Researcher: The target is a flagellar FlbD family protein from Actinomycetota: MITVTRRNGTTFALNPDLIERVEATPDTVVTLVSGTKYVVAESVDDIVAKVCHFRAAVLTASTSPHAAPAPPVRLHSISTTTER
The starting antibody Fv, with each chain numbered sequentially, is: VH: EVQLQESGPSLVKPSQTLSLTCSVTGDSVTSGFWSWIRKFPGNKLEYMGYISPEGNTSYHPSLKSRISITRDTSKNQYYLQLNSVTTEDTATYYCARLLKEYWGQGTSVTVSS VL: DIVLTQSPATLSVTPGDSVSLSCRASQSVFDQVHWYQQKSHESPRLLIKYDFMLNSGIPSRFSGSGSGTDFTLSINSVETEDFGMYFCQQRYDNSYTFGGGTKLEIK

This is the structural model for those sequences.
Amino acid sequence: MITVTRRNGTTFALNPDLIERVEATPDTVVTLVSGTKYVVAESVDDIVAKVCHFRAAVLTASTSPHAAPAPPVRLHSISTTTER
Amino acid sequence: EVQLQESGPSLVKPSQTLSLTCSVTGDSVTSGFWSWIRKFPGNKLEYMGYISPEGNTSYHPSLKSRISITRDTSKNQYYLQLNSVTTEDTATYYCARLLKEYWGQGTSVTVSS
Amino acid sequence: DIVLTQSPATLSVTPGDSVSLSCRASQSVFDQVHWYQQKSHESPRLLIKYDFMLNSGIPSRFSGSGSGTDFTLSINSVETEDFGMYFCQQRYDNSYTFGGGTKLEIK
Repeated sequence: MITVTRRNGTTFALNPDLIERVEATPDTVVTLVSGTKYVVAESVDDIVAKVCHFRAAVLTASTSPHAAPAPPVRLHSISTTTER
Repeated sequence: EVQLQESGPSLVKPSQTLSLTCSVTGDSVTSGFWSWIRKFPGNKLEYMGYISPEGNTSYHPSLKSRISITRDTSKNQYYLQLNSVTTEDTATYYCARLLKEYWGQGTSVTVSS
Repeated sequence: DIVLTQSPATLSVTPGDSVSLSCRASQSVFDQVHWYQQKSHESPRLLIKYDFMLNSGIPSRFSGSGSGTDFTLSINSVETEDFGMYFCQQRYDNSYTFGGGTKLEIK
């Protein structure tokens, strides 16, 4: 999820996998694959950087093996999984 | 090229209303999020609130009962009004644009009898 | 309110040292953490926006990282112009809370 800010100042989390395109006209408009549009306060470059950063984090988590449950609850050895 | 300038009284008596003006040049008060921030003695920052491009306001919950942020698009200015001030409201007050970060130089306000 | 706890309160260093400043949020704020520098007699200056994005005109020795509740501002090879106050701010909820600040001072 990435965060975006509506023109009225409210923030929400957006699934970046649903983004079809992002345009500045002159306001930033995020268009979803559903056809839904959001006018957001972030720049096009901010949105692109957020999506890239999110995708990089997903990739890093997907290359980390899920911790085996046999050592459950050791403070330093259990917390590298995406869902954890 | 975007410039913000705070103006208003430097001394306000307790229980009165503090009124400050931010004059904006190089940008429109309807094109962004225009905010007020204050810095207390002891280097503590407090975000007070903003006015959105659509004219909606958002205030820090602790100030909501006594703060008002308004604008005048014809003068390209926006305003802070803080009611029922006490000595604890003594601070340097800044106007600032969010996201495209431009700050005024700040204005010192003392609340004292 | 979302509370931001900055540590250490004061950090004394020699120019050339590398440092890390901590900001911890009382709940998840996603990437809505921003870092400011304030030198004596100056207005705050945005360094890092959205946790990791270097603001335009800020030297590359500054970087931000973190996730959810734990955020770090790093300065590689501190320069004499870097001494001053550093604040984190969350913009996830409408309080837009600042942390208490970290003073970076010369040893």

Modeller: All structures and binding outcomes here are computed predictions, so experiments might disagree.

Researcher: In the first trial, I'm curious whether heavy-chain S52I/P53R with light-chain F30W holds the target more firmly.

Modeller: No, it is predicted to hold about as firmly, so the starting design remains the current lead. Heavy-chain I52 still rests against target N8, while R53 trades packing on target R7 for a salt bridge to target D27, perhaps offset by R7's nearby positive charge. Light-chain W30 keeps target T3 and A13 and also reaches M1.

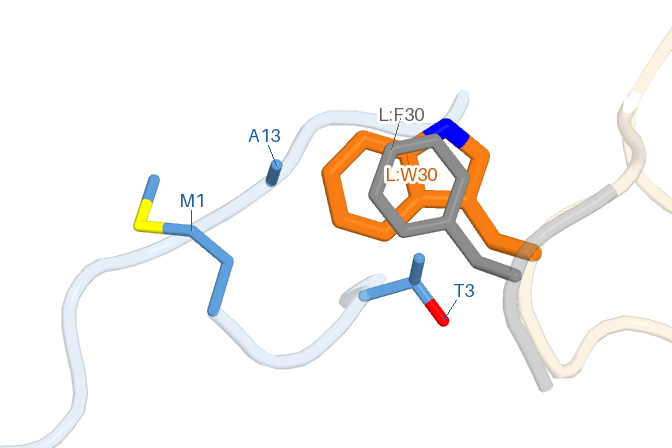
Light-chain F30W is shown with target M1, T3 and A13, the old side chain gray, the new orange and target residues blue. In every panel, a dashed line is a polar contact in that particular model; a bond that most other predictions lack is treated as absent in the text.

Researcher: I'm worried light-chain S95T might wreck binding. Should I be?

Modeller: No, predicted binding improves, and this becomes the current lead. Neither side chain at this CDR-L3 position steadily contacts the target, but light-chain R91 and Y92 gain backbone hydrogen bonds to target T11. Branched threonine may help shape the loop.

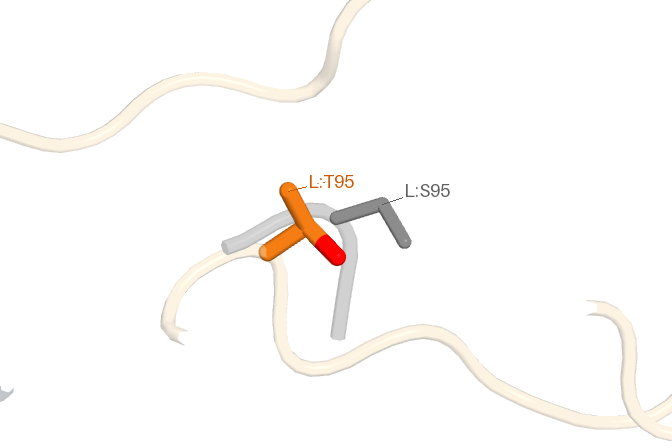
Light-chain S95T is shown with the old binder laid onto the new pose.

Researcher: Does heavy-chain E54L/L99G with light-chain F30L make the association less stable?

Modeller: Yes, the modelled association is less stable, so these are dropped. Heavy-chain L54 touches target R7 and N8 but cannot replace glutamate's salt bridge to R7, and G99 loses target A41. Light-chain L30 keeps target T3 but loses A13. Any of these losses could contribute.

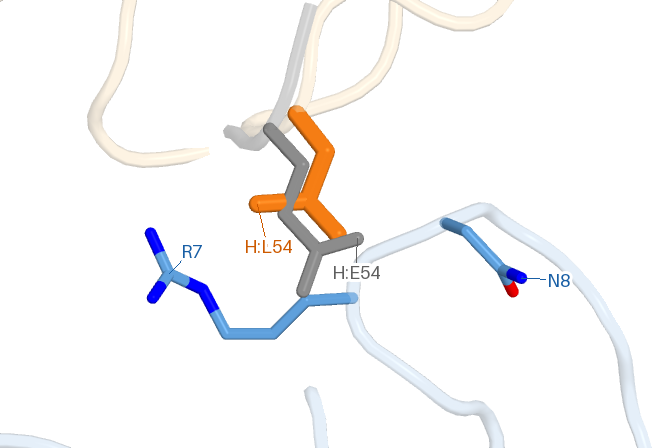
Heavy-chain E54L is shown with target R7 and N8.

Researcher: Does heavy-chain F33I with light-chain F30S/N94Q leave the target more firmly bound?

Modeller: Yes, more firmly in the prediction, and all three enter the current lead. Light-chain Q94, longer than asparagine, turns a glancing contact with target T10 into packing. Yet heavy-chain I33 loses target R7 and A41, and light-chain S30 only grazes target T3, so the contacts don't readily explain the gain.

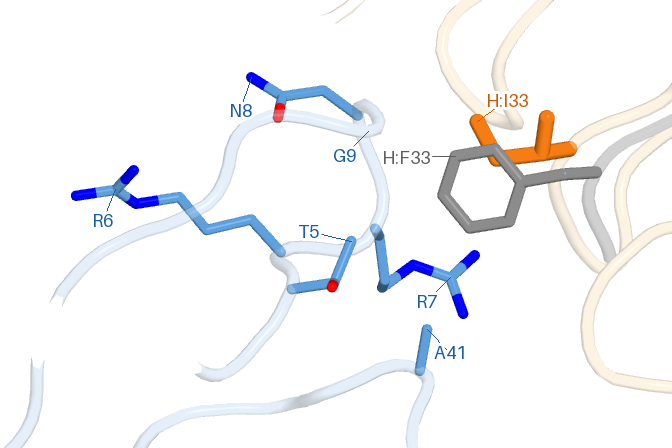
Heavy-chain F33I is shown with target R7, N8, G9 and A41.

Researcher: Should I worry about heavy-chain T30Y/P53Y with light-chain S30H?

Modeller: No, predicted binding is about the same, and the current lead stays. Heavy-chain Y53 adds a hydrogen bond to target R7, while Y30 loses threonine's faint contact there. Light-chain H30 restores packing against target T3, without an overall benefit.

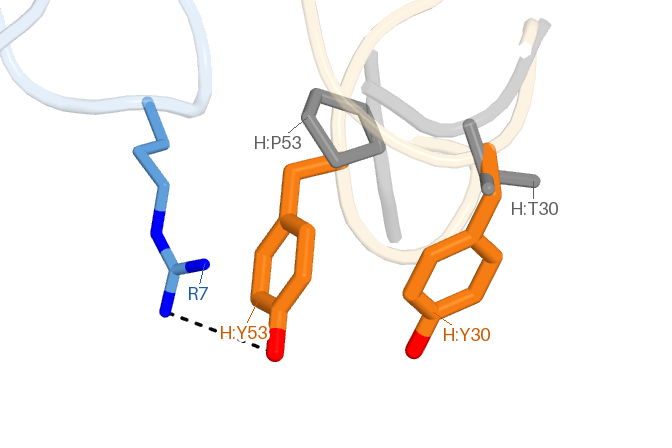
Heavy-chain T30Y/P53Y is shown with target R7.

Researcher: Does heavy-chain P53D with light-chain F52N destabilize the association?

Modeller: Yes, predicted stability falls sharply, so neither is kept. Heavy-chain D53 gains a salt bridge to target R7, and light-chain N52 replaces aromatic packing on target H53 with a hydrogen bond. Heavy-chain L99 also loses target A41. Polar contacts compete with water and may not repay the lost packing.

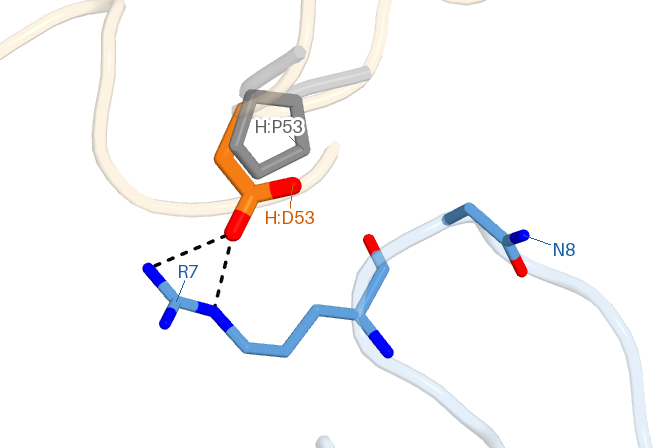
Heavy-chain P53D is shown with target R7 and N8.

Researcher: I'd appreciate your insight on whether light-chain Y50R gives a firmer hold.

Modeller: No, the predicted hold is far weaker, and it is discarded. This CDR-L2 tyrosine lies against target E42, D46 and K50, whereas the variant cannot be placed reliably. Arginine might seem suited to the two acids, but it removes the ring and may repel target K50.

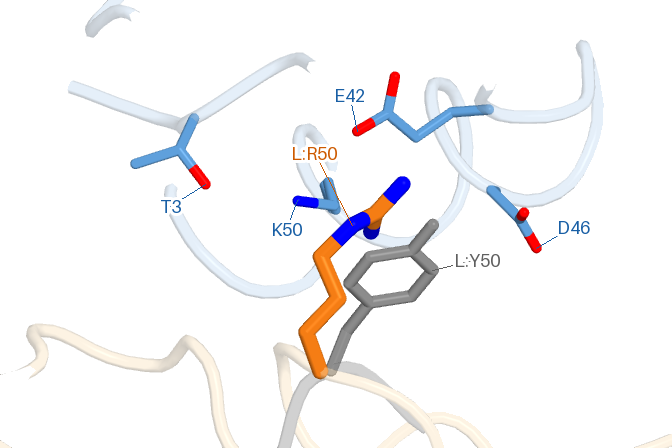
Light-chain Y50R is overlaid on the earlier pose beside target T3, E42, D46 and K50.

Researcher: Could heavy-chain L99P with light-chain D31A/Y96R wreck binding?

Modeller: Yes, binding is predicted to worsen greatly, so the current lead stands. Light-chain A31 gives up aspartate's hydrogen bonds to target T3 and salt bridge to target K50. Heavy-chain P99 still meets target A41, and light-chain R96 still bonds to target G9's backbone. That casts suspicion on D31A without isolating it.

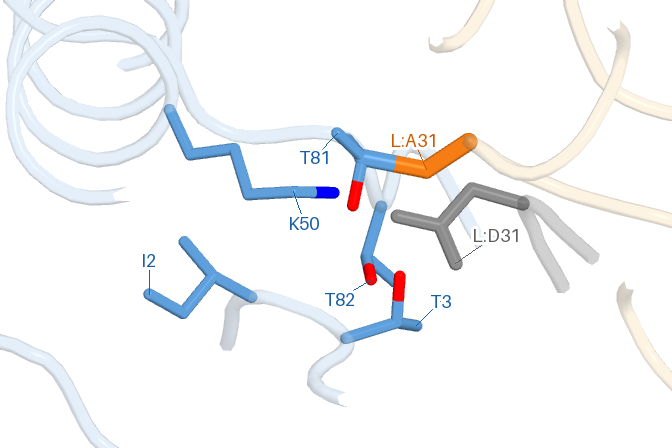
Light-chain D31A is shown with target I2, T3 and K50.

Researcher: Is the association less stable with light-chain Y50W/Y92K?

Modeller: Yes, it is computed to be much less stable, and both are dropped. Tryptophan keeps the tyrosine's packing partners, but light-chain K92 loses the backbone hydrogen bond to target T11. Light-chain D31 also loses its salt bridge to target K50, suggesting a wider disturbance.

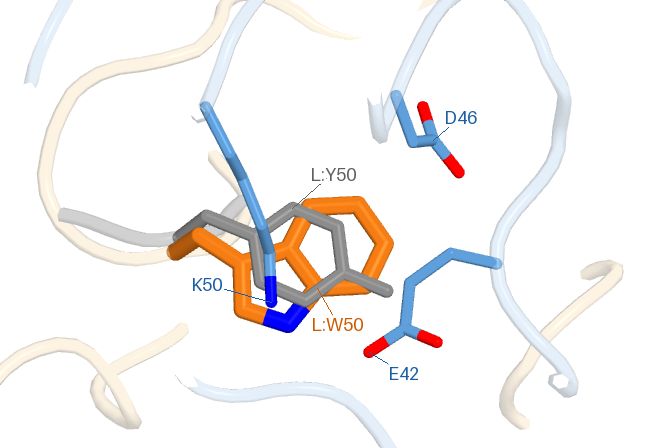
Light-chain Y50W is shown with target E42, D46 and K50.

Researcher: I'm curious whether heavy-chain E54H with light-chain D31Y binds more firmly.

Modeller: No, far less firmly by prediction, so neither carries forward. These remove the acids that pair with target R7 and K50, respectively. Lost charge complementarity is plausible, though the variant's placement is too uncertain to inspect.

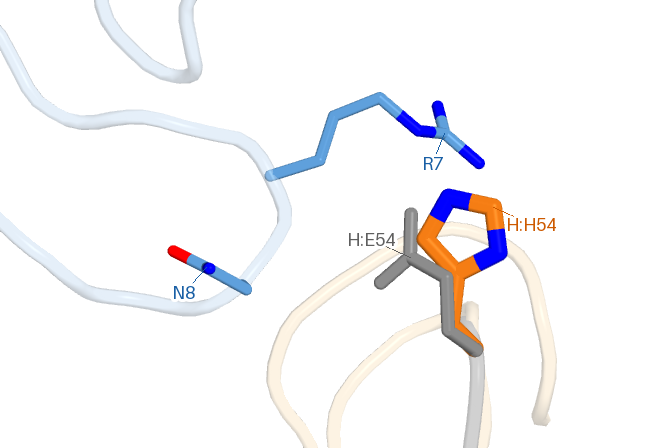
Heavy-chain E54H is overlaid on the earlier pose beside target R7 and N8.

Researcher: Should heavy-chain S52H with light-chain Y50L worry me?

Modeller: Yes, expected binding is much worse, and the pair is rejected. No dependable arrangement emerges. Histidine may crowd target N8 where serine fits, and leucine lacks the flat ring that spans target E42, D46 and K50.

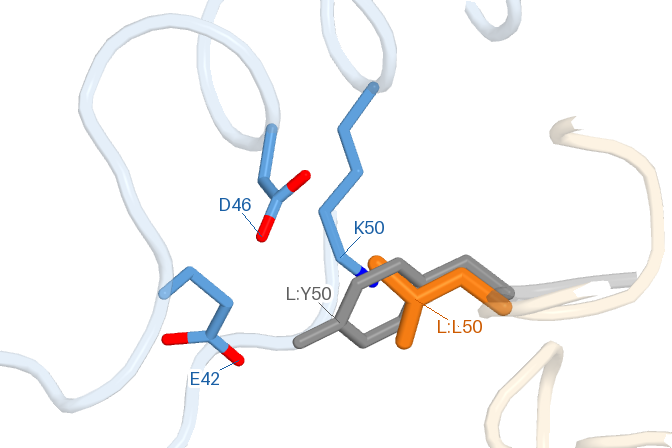
Light-chain Y50L is shown with target E42, D46 and K50.

Researcher: Does light-chain Y96D make the complex less stable?

Modeller: Yes, far less stable in the model, so tyrosine stays. It hydrogen-bonds from CDR-L3 to target G9's backbone, whereas aspartate makes no lasting contact. Aspartate is probably too short, and its charge may be poorly accommodated.

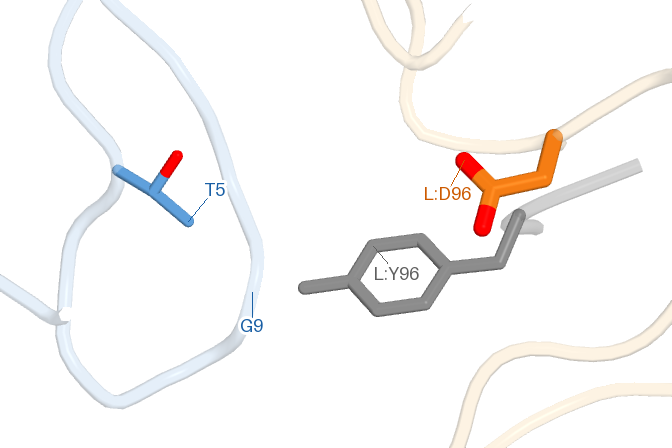
Light-chain Y96D is shown with target T5 and G9.

Researcher: Would heavy-chain S52D with light-chain Y50T tighten the hold?

Modeller: No, the predicted hold is far looser, and the current lead remains. Aspartate puts a charge where serine meets target N8, and threonine likely cannot span target E42, D46 and K50. Without a trustworthy structure, both explanations are tentative.

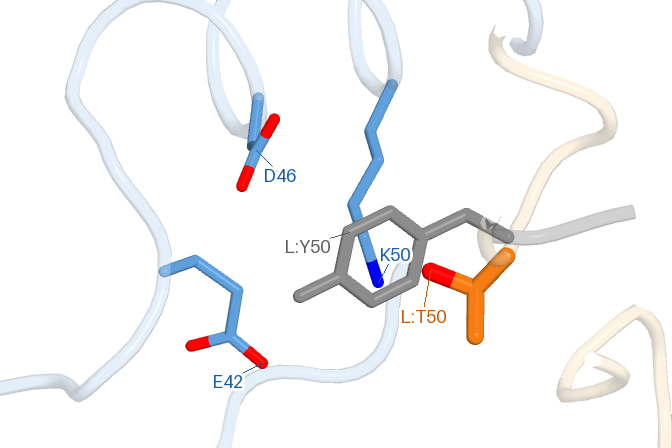
Light-chain Y50T is overlaid on the earlier pose beside target E42, D46 and K50.

Researcher: I'm worried about heavy-chain L99A with light-chain F52L/Y92T. Should I be?

Modeller: Yes, predicted binding drops steeply, so none is retained. The original residues contact target A41, H53 and T11, respectively. Shrinking all three may remove too much support, but the new contacts cannot be assigned reliably.

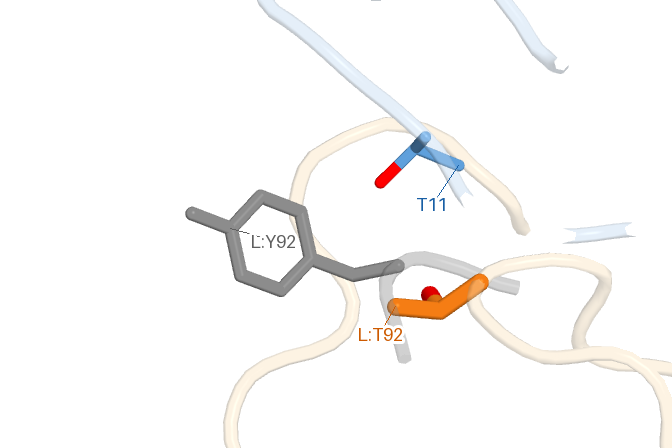
Light-chain Y92T is shown with target T11.

Researcher: Does light-chain D31E/Y50F/F52G weaken the association?

Modeller: Yes, the modelled association is far weaker, with no clear geometry, and these are set aside. Glutamate lengthens the acid facing target K50, phenylalanine lacks tyrosine's hydroxyl, and glycine removes the ring against target H53. The two conservative substitutions cannot be judged apart from the drastic one.

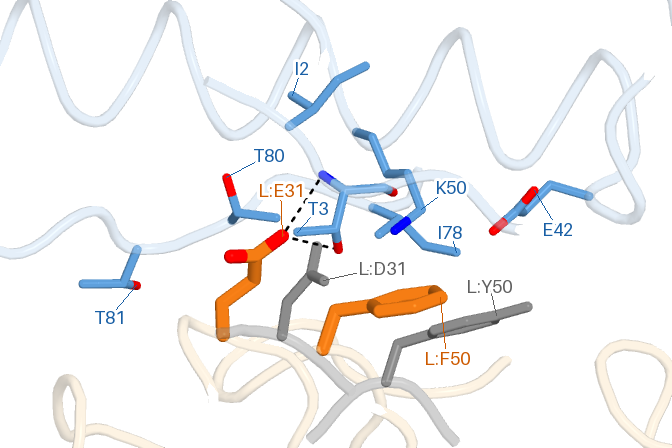
Light-chain D31E/Y50F is shown with target T3, E42 and K50.

Researcher: Is the target held more firmly with light-chain Y50T/F52W?

Modeller: No, much less firmly in the prediction, so the current lead is unchanged. Light-chain W52 adds target A49 and K50 to its H53 contact, but T50 only brushes target K50. The salt bridge to target K50 and light-chain Y92's bond to target T11 also disappear. The bigger ring apparently cannot compensate.

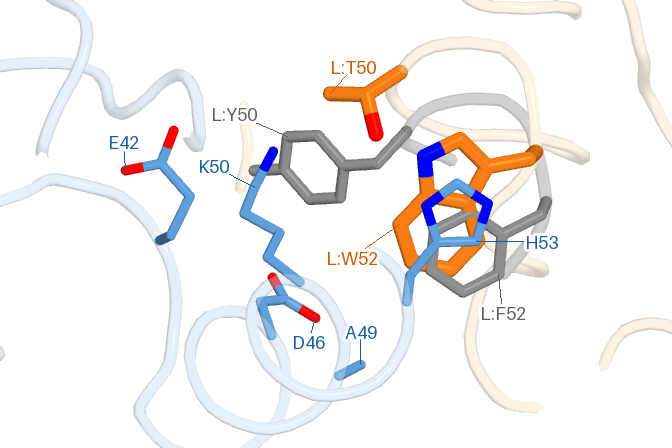
Light-chain Y50T/F52W is shown with target E42, D46, A49, K50 and H53.

Researcher: Might heavy-chain N56S with light-chain V33L wreck binding?

Modeller: No, it is predicted to enhance binding, and both join the current lead. Neither original residue steadily contacts the target. Heavy-chain S56 now skims target N8, while light-chain L33 still makes no steady contact. Target T3 hydrogen-bonds to light-chain S30 instead of D31 and Q32, so CDR-L1 may settle differently, though neither substitution can be credited alone.

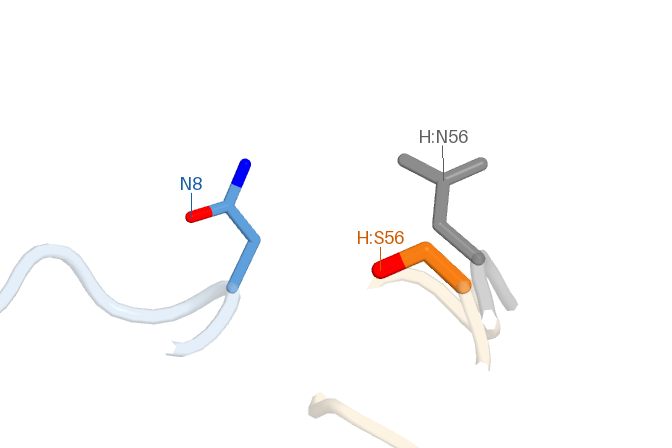
Heavy-chain N56S is shown with target N8.

Researcher: Does heavy-chain S56V with light-chain D31I/Y92R make the association less stable?

Modeller: Yes, computed stability is far lower, and these are dropped. Isoleucine cannot form the salt bridge to target K50, arginine may disturb the backbone bond to target T11, and valine removes a hydroxyl near target N8. No reliable structure distinguishes these possibilities.

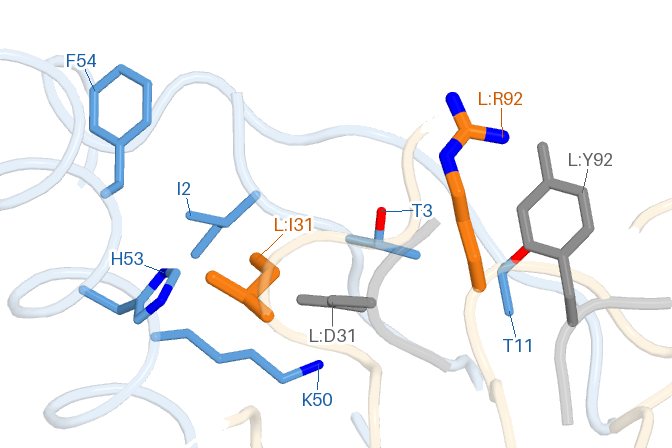
Light-chain D31I/Y92R is shown with target T3, T11, K50 and H53.

Researcher: Which design is best overall?

Modeller: The one carrying heavy-chain F33I/N56S and light-chain F30S/V33L/N94Q/S95T. It is predicted to bind far better than the start, with moderate confidence in its interface. Its sequence is: VH: EVQLQESGPSLVKPSQTLSLTCSVTGDSVTSGIWSWIRKFPGNKLEYMGYISPEGSTSYHPSLKSRISITRDTSKNQYYLQLNSVTTEDTATYYCARLLKEYWGQGTSVTVSS VL: DIVLTQSPATLSVTPGDSVSLSCRASQSVSDQLHWYQQKSHESPRLLIKYDFMLNSGIPSRFSGSGSGTDFTLSINSVETEDFGMYFCQQRYDQTYTFGGGTKLEIK

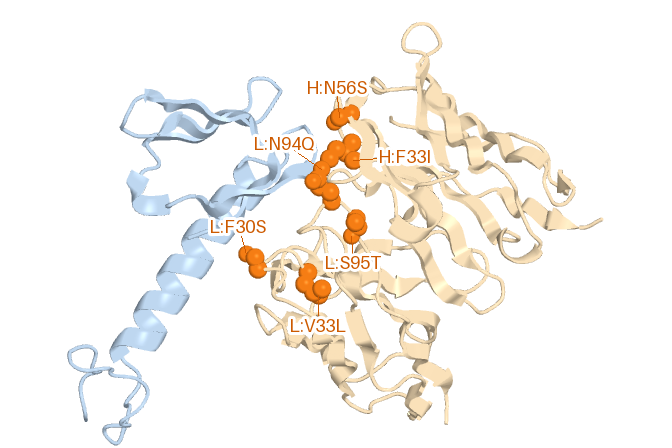
The final complex shows the target in pale blue, the binder in pale orange and the substituted side chains as orange spheres.

Researcher: What does this target want from a binder?

Modeller: The predictions favor complementary charges: acids at heavy-chain 54 and light-chain 31 for target R7 and K50, and light-chain K49 for target D46. Around the target's helix, they favor tyrosine at light-chain 50, an aromatic ring at light-chain 52 against target H53, and light-chain M53 across target D46, A49 and K50. Heavy-chain L99 supplies hydrophobic contact with target A41.

Along target N8 to T11, they favor backbone hydrogen bonds involving heavy-chain Y50 and light-chain Y92, packing from light-chain Q94, and threonine at light-chain 95, probably as loop support. Large rings appear unnecessary at heavy-chain 33 and light-chain 30.

The clearest things to avoid are light-chain Y50R and Y96D, each of which sharply lowers predicted binding alone. Replacing light-chain D31, F52 or Y92, or heavy-chain E54 or L99, also looks risky, although that evidence comes only from combined substitutions.